Interviewer: How does an antibody grip a surface where arginines crowd around acidic side chains, exposed backbone and a hydrophobic patch? That is the problem at this site on bacterial 6-carboxy-5,6,7,8-tetrahydropterin synthase.

The target sequence is: MYYVTKIIHFCYGHRLLNYQGKCRDLHGHNGKVEVELEARQLDRRGMVRDFTEIKARLQQWIDTHLDHKMILRRDDPALAALRKLKEPLYVMEANPTAENLAKLIFDQTKRLGFPVRSVSLWETPSSFAAYHTSQD

The starting antibody Fv is: VH: QVQLVQSGAEVKKPGASVKVSCKAFGYTFDDDYIHWVRQAPGQGLEWVGWISDFDGYINYAQKFQGRVTMTRDTSISTAYMELSRLRSDDTAVYYCARSKRPSRPMGIWGQGTMVTVSS VL: DIQMTQSPSSVSASVGDRVTIACRASESVNKYLNWYQQRPGKAPQLLIYAASSLQSGVPSRFSGSGSGTDFTLTINSLQPEDFATYYCQQDYIAPLTFGGGTKLEIK

Backbone model:
């Protein structure tokens, strides 16, 4: 089994609804995401996937949809006000925890056509949340 | 001369399964995706899913999840699509198509396999 | 899922005419937009990939333009063999999705 990892940096804001603690208020992070791909066999060039392909699709998707965005749950009451201010937003179905953002990026990496094994999102230099396949 | 040749037409009853084959000539399964696309009579094109021909990586459209199985046999350059629990609205021509990475346009298409589901 | 909307659903034109077909995505697909031609009783054939790149062997009277959500296919100087149905298709994010098709009829 071969593995490769692409590291992507982006910055974002968010908050958690129905939460006791600091993350209840809008705040931001410089996020580091580690995307790990896997394959049993390499392609004709000896790669799991070409890093130029990952850059052309995955990094661009993150740059377009998540980078410099306020990431909020669909029913967050702040959305109406932020839309009136024309702030750049990304809306998701679940609280935008590091765990759910890691899963979002995992699912999008899969939909972009990459054989993703795991995604780790570091919100600080010392802590991360991860999502990975159960080998199905 | 790259081409994809599909198995012949099938007539099935509701509840049955069908397995369509797609054999590649003029290239090897080493770098591409095989897609399955269907077209009901008089209707547009509908993507069923893909399988990576070299490592077997799969993505199915949610509509078919749980009923479709895509496989490939690299030793004979052949891809397969099996659709189970057939319904009358599965009646369609089923195409296989090859795409290259990274942009993945479907540049080579099989001739199509008519699958008819009737009681 | 990214919905692809084509317009018009059909068009009648004469040989020599210029025909334009529109395709709109429900969200950005960047440049990852393809055009296919399907003649009656035949498999689809790739015309344009990556929004504007002409597939090998396709006549230069076909061209594509656009990025993001809005795309067009243009046929300059329509020929009798161009009678077919045309589909746009995004290959940005699975599930891959097609437009509803545009049937081009010769007057």
């Amino acid at each position: 089994m071969y593995y490769v990892t692409k590291i992507i940096h982006f910055c974002y804001g968010h908050r958690l609804l129905n939460y006791q603690g600091k993350c209840r208020d809008l705040h931001g992070h410089n996020g580091k995401v580690e995307v790990e791909l896997e394959a049993r066999q390499l392609d004709r060039r000896g790669m799991v996937r070409d890093f130029t392909e990952i850059k052309a699709r995955l990094q661009q998707w993150i740059d377009t949809h998540l980078d410099h965005k306020m990431i909020l749950r669909r029913d967050d009451p702040a959305l109406a006000a932020l839309r009136k201010l024309k702030e750049p937003l990304y809306v998701m179905e679940a609280n935008p925890t590091a765990e759910n953002l890691a899963k979002l990026i995992f699912d999008q990496t899969k939909r972009l056509g990459f054989p993703v094994r795991s995604v780790s999102l570091w919100e600080t230099p010392s802590s991360f949340a991860a999502y990975h396949t159960s080998q199905d | 001369q790259v081409q994809l040749v599909q198995s012949g037409a099938e007539v099935k009853k509701p509840g049955a399964s069908v397995k369509v084959s797609c054999k590649a000539f003029g290239y090897t399964f080493d770098d591409d995706y095989i897609h399955w696309v269907r077209q009901a009579p008089g209707q547009g094109l509908e993507w069923v899913g893909w399988i990576s021909d070299f490592d077997g990586y799969i993505n199915y459209a949610q509509k078919f999840q749980g009923r479709v199985t895509m496989t490939r046999d690299t030793s004979i350059s052949t891809a397969y699509m099996e659709l189970s629990r057939l319904r009358s609205d599965d009646t369609a021509v089923y195409y296989c198509a090859r795409s290259k990475r990274p942009s993945r346009p479907m540049g080579i298409w099989g001739q199509g396999t008519m699958v008819t589901v009737s009681s | 899922d990214i919905q692809m909307t084509q317009s018009p659903s059909s068009v009648s034109a004469s040989v020599g005419d210029r025909v334009t077909i529109a395709c709109r995505a429900s969200e950005s697909v960047n440049k990852y937009l393809n055009w296919y031609q399907q003649r009656p009783g035949k498999a689809p054939q790739l015309l344009i990939y990556a929004a504007s790149s002409l597939q090998s062997g396709v006549p230069s009277r076909f061209s594509g333009s656009g990025s993001g959500t809005d795309f067009t296919l243009t046929i300059n100087s329509l020929q009798p063999e161009d009678f077919a149905t045309y589909y746009c298709q995004q290959d940005y994010i699975a599930p891959l999705t097609f437009g509803g098709g545009t049937k081009l009829e010769i007057k």

Designer: Every structure and outcome here is a computational prediction, with nothing measured at the bench. H: and L: mark the antibody's heavy and light chains, each numbered sequentially, and residues without a prefix belong to the target. Each variant is compared with the parent sequence, the best design up to that point.

Interviewer: What happens with L:Y32I, in CDR-L1?

Designer: L:Tyr32 lies against Arg57 and hydrogen-bonds to the backbone of Ala56. The calculation strongly disfavors the substitution and gives no reliable binding pose. Isoleucine has neither a hydroxyl nor a flat ring to lay against arginine, which may explain the loss.

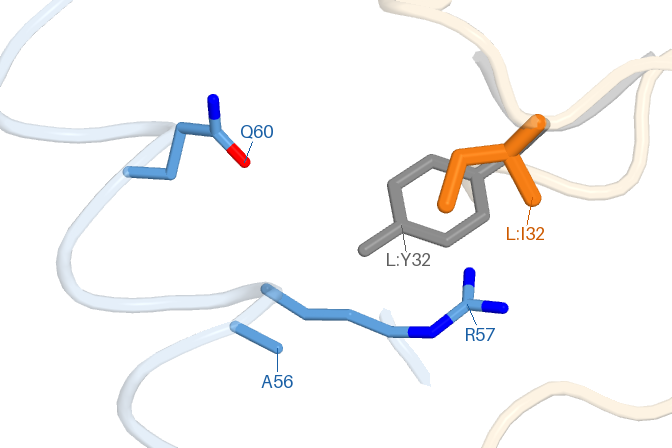
L:Y32I is overlaid on the parent's pose near Ala56, Arg57 and Gln60, with the old side chain gray, the new one orange and target residues blue. These views use one predicted model apiece and draw its polar contacts as dashes; a bond that most other predictions lack is treated as absent in the text.

Interviewer: And L:D91G, in CDR-L3?

Designer: L:Asp91 holds Arg57 through a salt bridge and a backbone hydrogen bond. Glycine is disfavored, and the antibody's placement becomes uncertain. It removes the charge and probably loosens the loop as well.

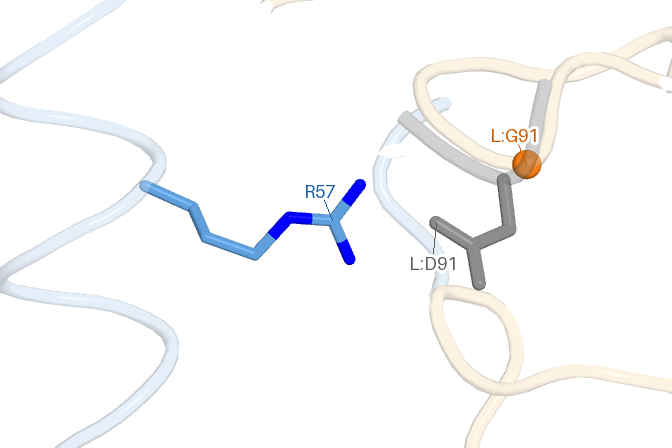
L:D91G is shown beside Arg57.

Interviewer: What about H:R101S, in CDR-H3?

Designer: H:Arg101 forms salt bridges with Asp43 and Glu53, though it also sits near the positive Arg45 and Arg49. This variant is disfavored by the calculation. Its contacts cannot be assigned, but I infer that pairing with acid outweighs the nearby repulsion.

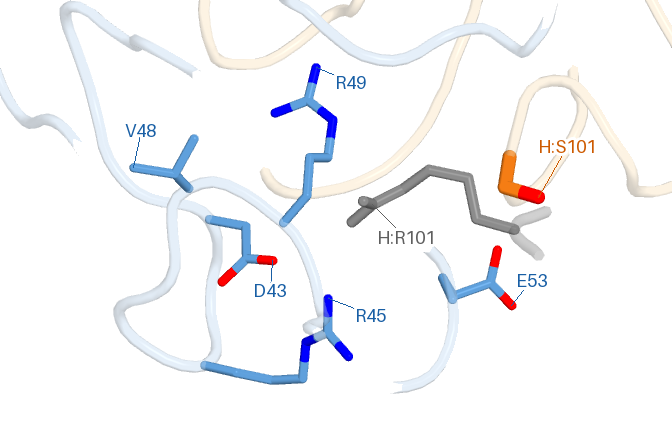
H:R101S appears among Asp43, Arg45, Arg49 and Glu53.

Interviewer: How does H:Y33A fare?

Designer: In CDR-H1, H:Tyr33 hydrogen-bonds to Arg49 and the Gly113 backbone. The calculation is essentially indifferent, so the parent sequence stays. Alanine makes no steady contact, and some neighboring interactions lapse, while H:Pro102 gains packing against Gly113. The tyrosine's bonds appear dispensable in this setting.

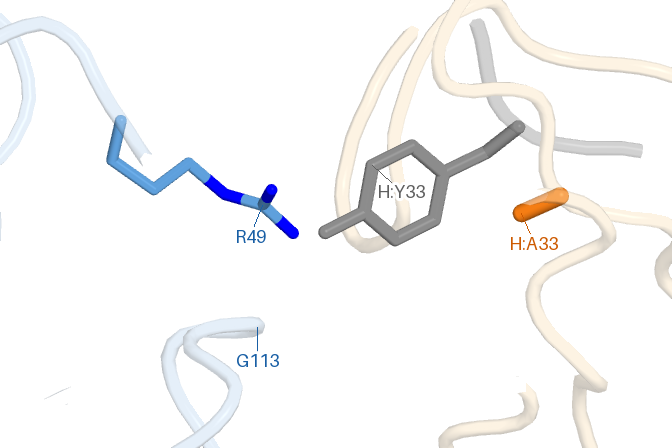
H:Y33A is shown with Arg49 and Gly113.

Interviewer: And H:S52W, in CDR-H2?

Designer: H:Ser52 only grazes Arg49. Tryptophan comes out disfavored, with no dependable pose. A lightly engaged residue need not have free space around it, and the indole may crowd the loop or the target.

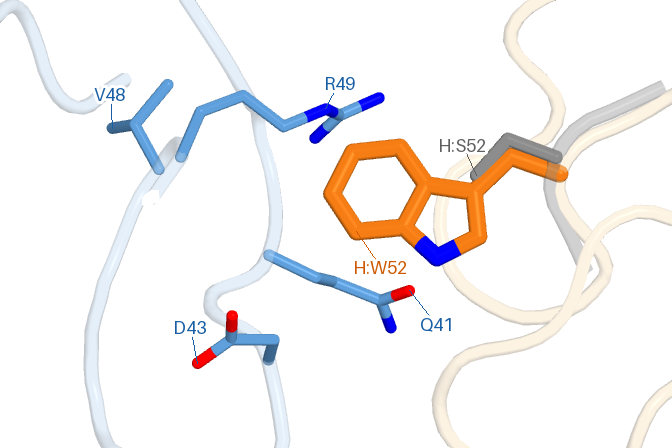
H:S52W is overlaid on the parent's pose near Gln41, Asp43, Val48 and Arg49.

Interviewer: What does H:F54S do in that loop?

Designer: H:Phe54 rests against Leu42, Asp43 and Arg49. The calculation disfavors serine and leaves the complex unresolved. It probably gives up the ring's packing without supplying another interaction in exchange.

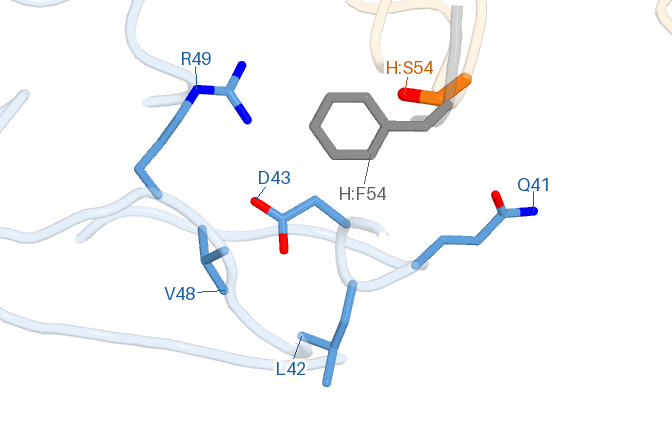
H:F54S appears beside Leu42, Asp43 and Arg49.

Interviewer: Back in CDR-L3, what about L:I93E?

Designer: L:Ile93 packs against Arg111 and Leu112. Glutamate is heavily disfavored, and no trustworthy pose emerges. Although an acid could pair with the arginine, burying its charge against leucine is likely to be costly.

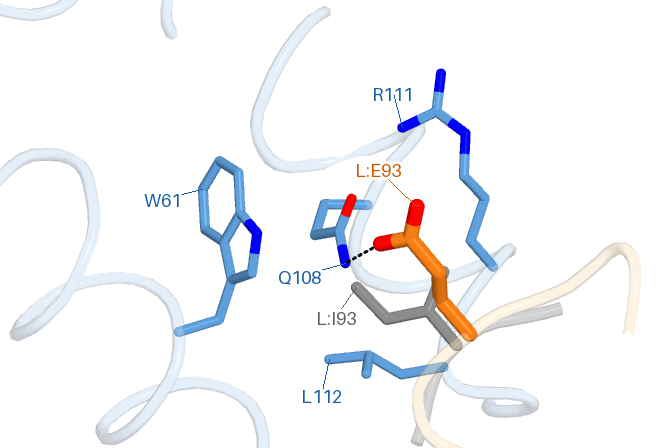
L:I93E is shown with Trp61, Gln108, Arg111 and Leu112.

Interviewer: And H:D55Y?

Designer: H:Asp55, in CDR-H2, makes a salt bridge with Arg49. The substitution is disfavored by a wide margin. Without a credible pose, I cannot separate the lost charge from the difficulty of fitting a large ring.

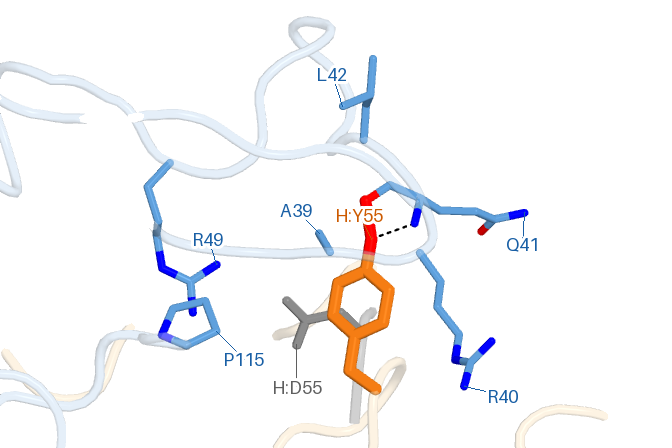
H:D55Y appears near Gln41, Leu42, Arg49 and Pro115.

Interviewer: What comes of pairing H:Y57I with L:Y32D?

Designer: H:Tyr57, in CDR-H2, covers Gly113, Phe114 and Pro115 and hydrogen-bonds to the backbones of Lys110 and Phe114. L:Tyr32 contacts Ala56 and Arg57. The calculation strongly disfavors the pair and cannot place the antibody reliably. Losing L:Tyr32 is already costly with isoleucine, so this does not establish how much H:Tyr57 matters.

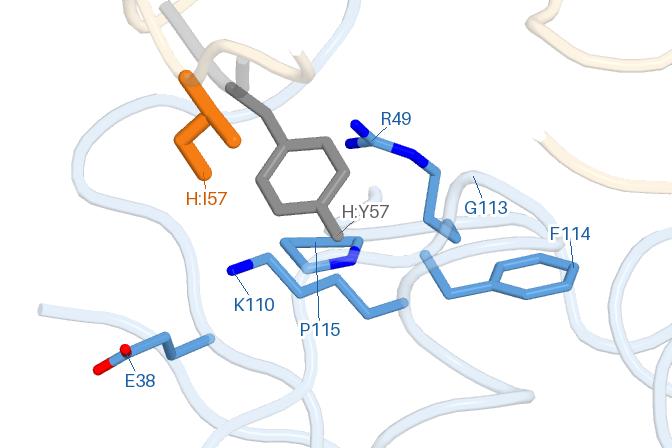
H:Y57I is overlaid on the parent's pose near Lys110, Gly113, Phe114 and Pro115.

Interviewer: How about L:I93F?

Designer: This again replaces the isoleucine against Arg111 and Leu112. Phenylalanine is favored by the calculation, and the variant becomes the parent sequence. The ring keeps those contacts and reaches Trp61, while L:Glu27 gains a salt bridge to Arg111. H:Tyr33 loses its hydrogen bonds, and H:Asp31 its salt bridge to Arg44. Fuller coverage of the hydrophobic patch plausibly helps outweigh those losses.

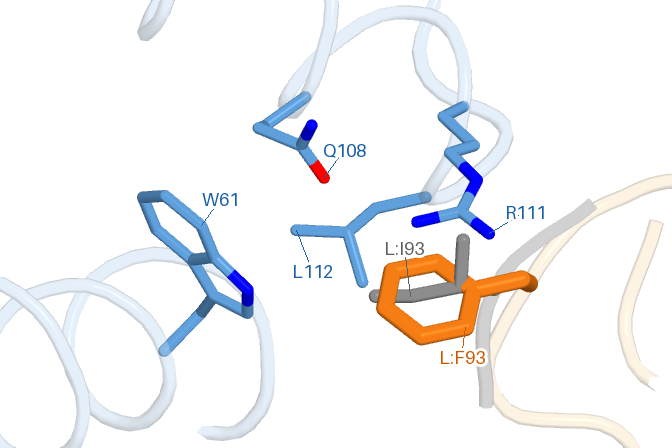
L:I93F is shown with Trp61, Gln108, Arg111 and Leu112.

Interviewer: From there, what do H:F54Y and H:R104D do together?

Designer: H:Phe54 now touches Leu42, Asp43 and Arg44. H:Arg104, in CDR-H3, lies against Arg57 despite their like charges and hydrogen-bonds to the Leu112 backbone. The combination is strongly disfavored. H:Tyr54 adds hydrogen bonds to Arg49 and the Val48 backbone, but H:Asp104 has no lasting contact, and H:Arg101 loses its salt bridge to Asp43. I suspect the loss of H:Arg104's reach, though neither substitution is isolated.

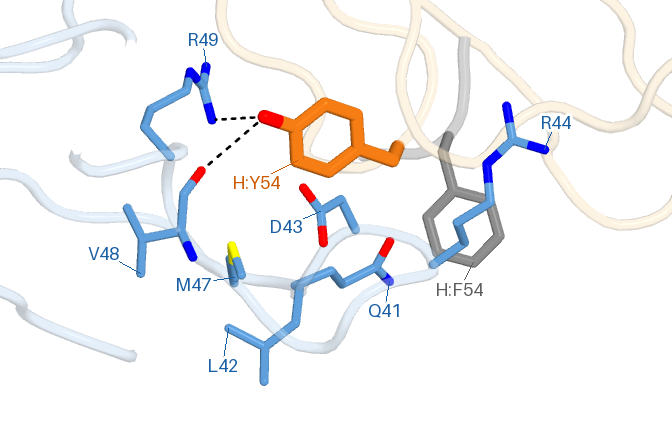
H:F54Y appears among Leu42, Asp43, Arg44, Val48 and Arg49.

Interviewer: What about H:R101S on this parent sequence?

Designer: Here H:Arg101 pairs with Asp43 and remains near Arg49. Once more the calculation disfavors serine, which merely brushes Glu53. H:Asp30 and H:Asp31 gain interactions with Arg44, and H:Tyr33 with Arg49, but these apparently cannot replace the bridge to Asp43.

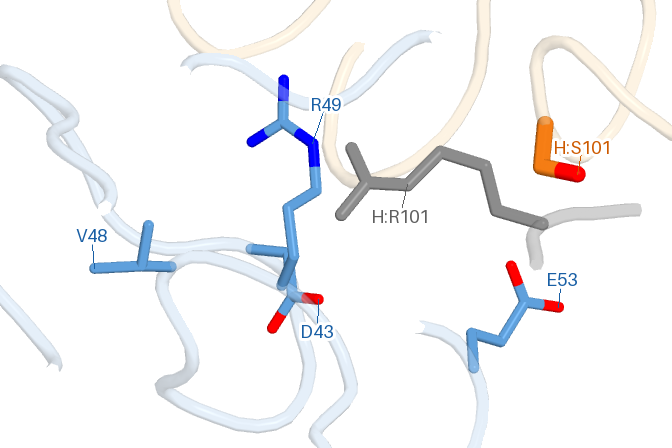
H:R101S is shown with Asp43, Val48, Arg49 and Glu53.

Interviewer: And H:R104W?

Designer: This changes only the arginine that meets Arg57 and the Leu112 backbone. Tryptophan is sharply disfavored, leaving no well-defined complex. A rigid indole probably cannot follow the flexible arginine's path to that backbone.

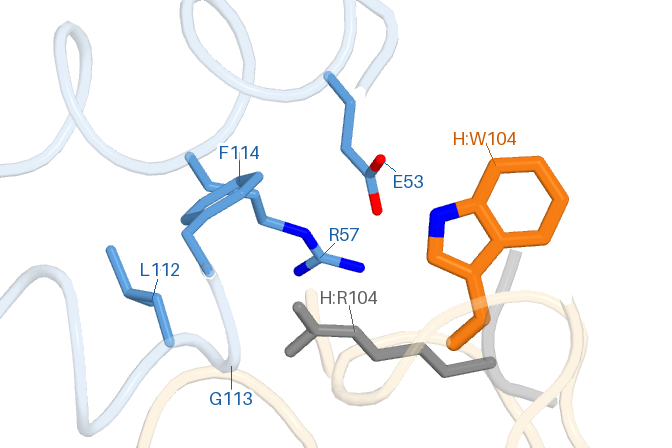
H:R104W appears near Glu53, Arg57 and Leu112.

Interviewer: What does H:R104Y give?

Designer: The same contacts with Arg57 and Leu112 are at stake, and the calculation strongly disfavors tyrosine too. It packs against Glu53 and hydrogen-bonds to it instead, while H:Arg101 gains a salt bridge there. Those additions alone would not suggest such a drop. No replacement at this position shows the bond to Leu112, so that anchor may matter more than the repulsion from Arg57.

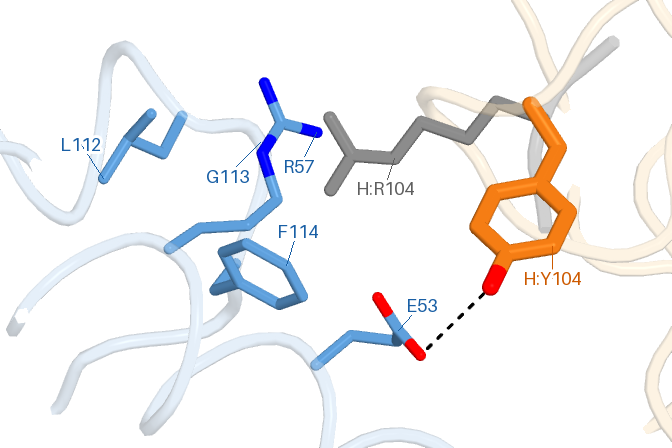
H:R104Y is shown with Glu53, Arg57 and Leu112.

Interviewer: In the same loop, how does H:P102I fare?

Designer: H:Pro102 sits against Glu53. The calculation favors isoleucine, which joins L:Phe93 in the parent sequence. It keeps that packing, its backbone hydrogen-bonds to Arg57, and H:Asp31 gains a bond to the Arg44 backbone. Removing proline's constraint may let the loop settle better. However, proline makes a backbone bond to Arg57 in the starting design, so that bond is an incomplete explanation.

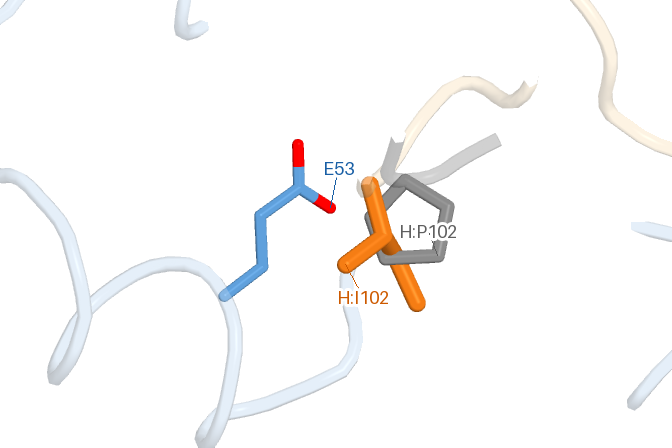
H:P102I appears beside Glu53.

Interviewer: What about H:F54D with L:A94V?

Designer: H:Phe54 lies against Asp43 and Arg44, while L:Ala94 shares a backbone-to-backbone hydrogen bond with Arg111. Together the substitutions are favored, and both are carried forward. H:Asp54 retains the packing and engages Arg44 through a salt bridge and a hydrogen bond to its backbone, although H:Asp30 and H:Asp31 lose contacts with that loop. L:Val94 keeps the bond to Arg111. Aspartate may offer the compensation that serine lacks, but valine could also contribute, so the credit belongs to the pair.

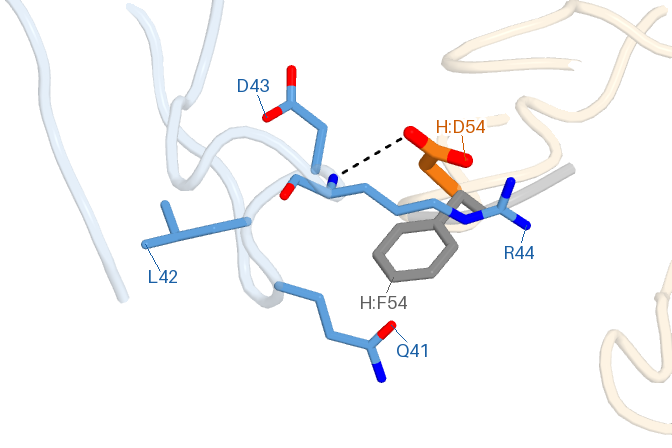
H:F54D is shown with Gln41, Leu42, Asp43 and Arg44.

Interviewer: And L:F93D?

Designer: L:Phe93 rests on Arg111 and Leu112 in this parent sequence. Aspartate is strongly disfavored by the calculation, with no convincing pose. As with glutamate, the likely trouble is putting a charge where nonpolar packing is needed.

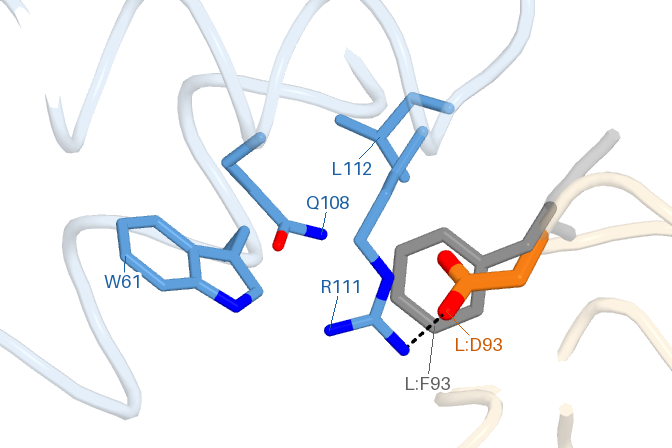
L:F93D appears with Trp61, Gln108, Arg111 and Leu112.

Interviewer: Which design is best overall?

Designer: The one carrying H:F54D, H:P102I, L:I93F and L:A94V. The calculation strongly favors it over the start and predicts its interface with confidence.

Its sequence is: VH: QVQLVQSGAEVKKPGASVKVSCKAFGYTFDDDYIHWVRQAPGQGLEWVGWISDDDGYINYAQKFQGRVTMTRDTSISTAYMELSRLRSDDTAVYYCARSKRISRPMGIWGQGTMVTVSS VL: DIQMTQSPSSVSASVGDRVTIACRASESVNKYLNWYQQRPGKAPQLLIYAASSLQSGVPSRFSGSGSGTDFTLTINSLQPEDFATYYCQQDYFVPLTFGGGTKLEIK

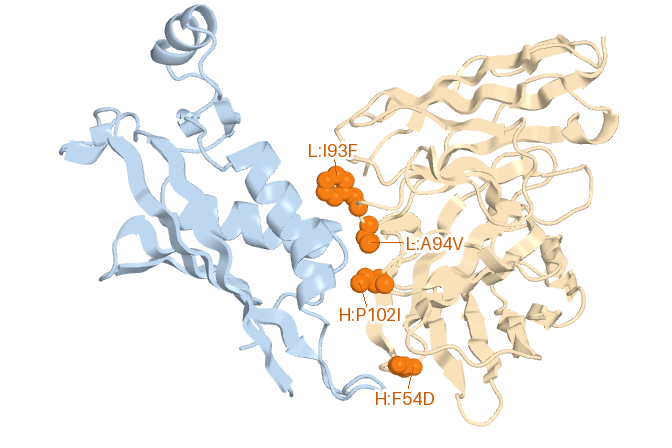
The final complex shows the target in pale blue and the antibody in pale orange, with side chains changed from the start as orange spheres.

Interviewer: So what does this target want from a binder?

Designer: On the light chain, the predictions favor aromatic packing: L:Phe93 against Arg111 and Leu112, and L:Tyr32 against Arg57, with an acid kept nearby at L:Asp91. In CDR-H3 they favor long, positive side chains, H:Arg101 reaching Asp43 and H:Arg104 reaching the Leu112 backbone, with H:Ile102 against Glu53. In CDR-H2 they favor acids toward the loop carrying Arg44: H:Asp55, and H:Asp54 when accompanied by L:Val94. H:Tyr57 and L:Tyr92 supply further modelled packing, though their individual worth is unknown.

The predictions argue against acids in place of L:Phe93, bulky rings in place of H:Ser52, H:Asp55 or H:Arg104, and trimming L:Asp91 or H:Arg101. Even on this arginine-rich surface, they favor keeping an antibody arginine near like charge when it also reaches a good partner.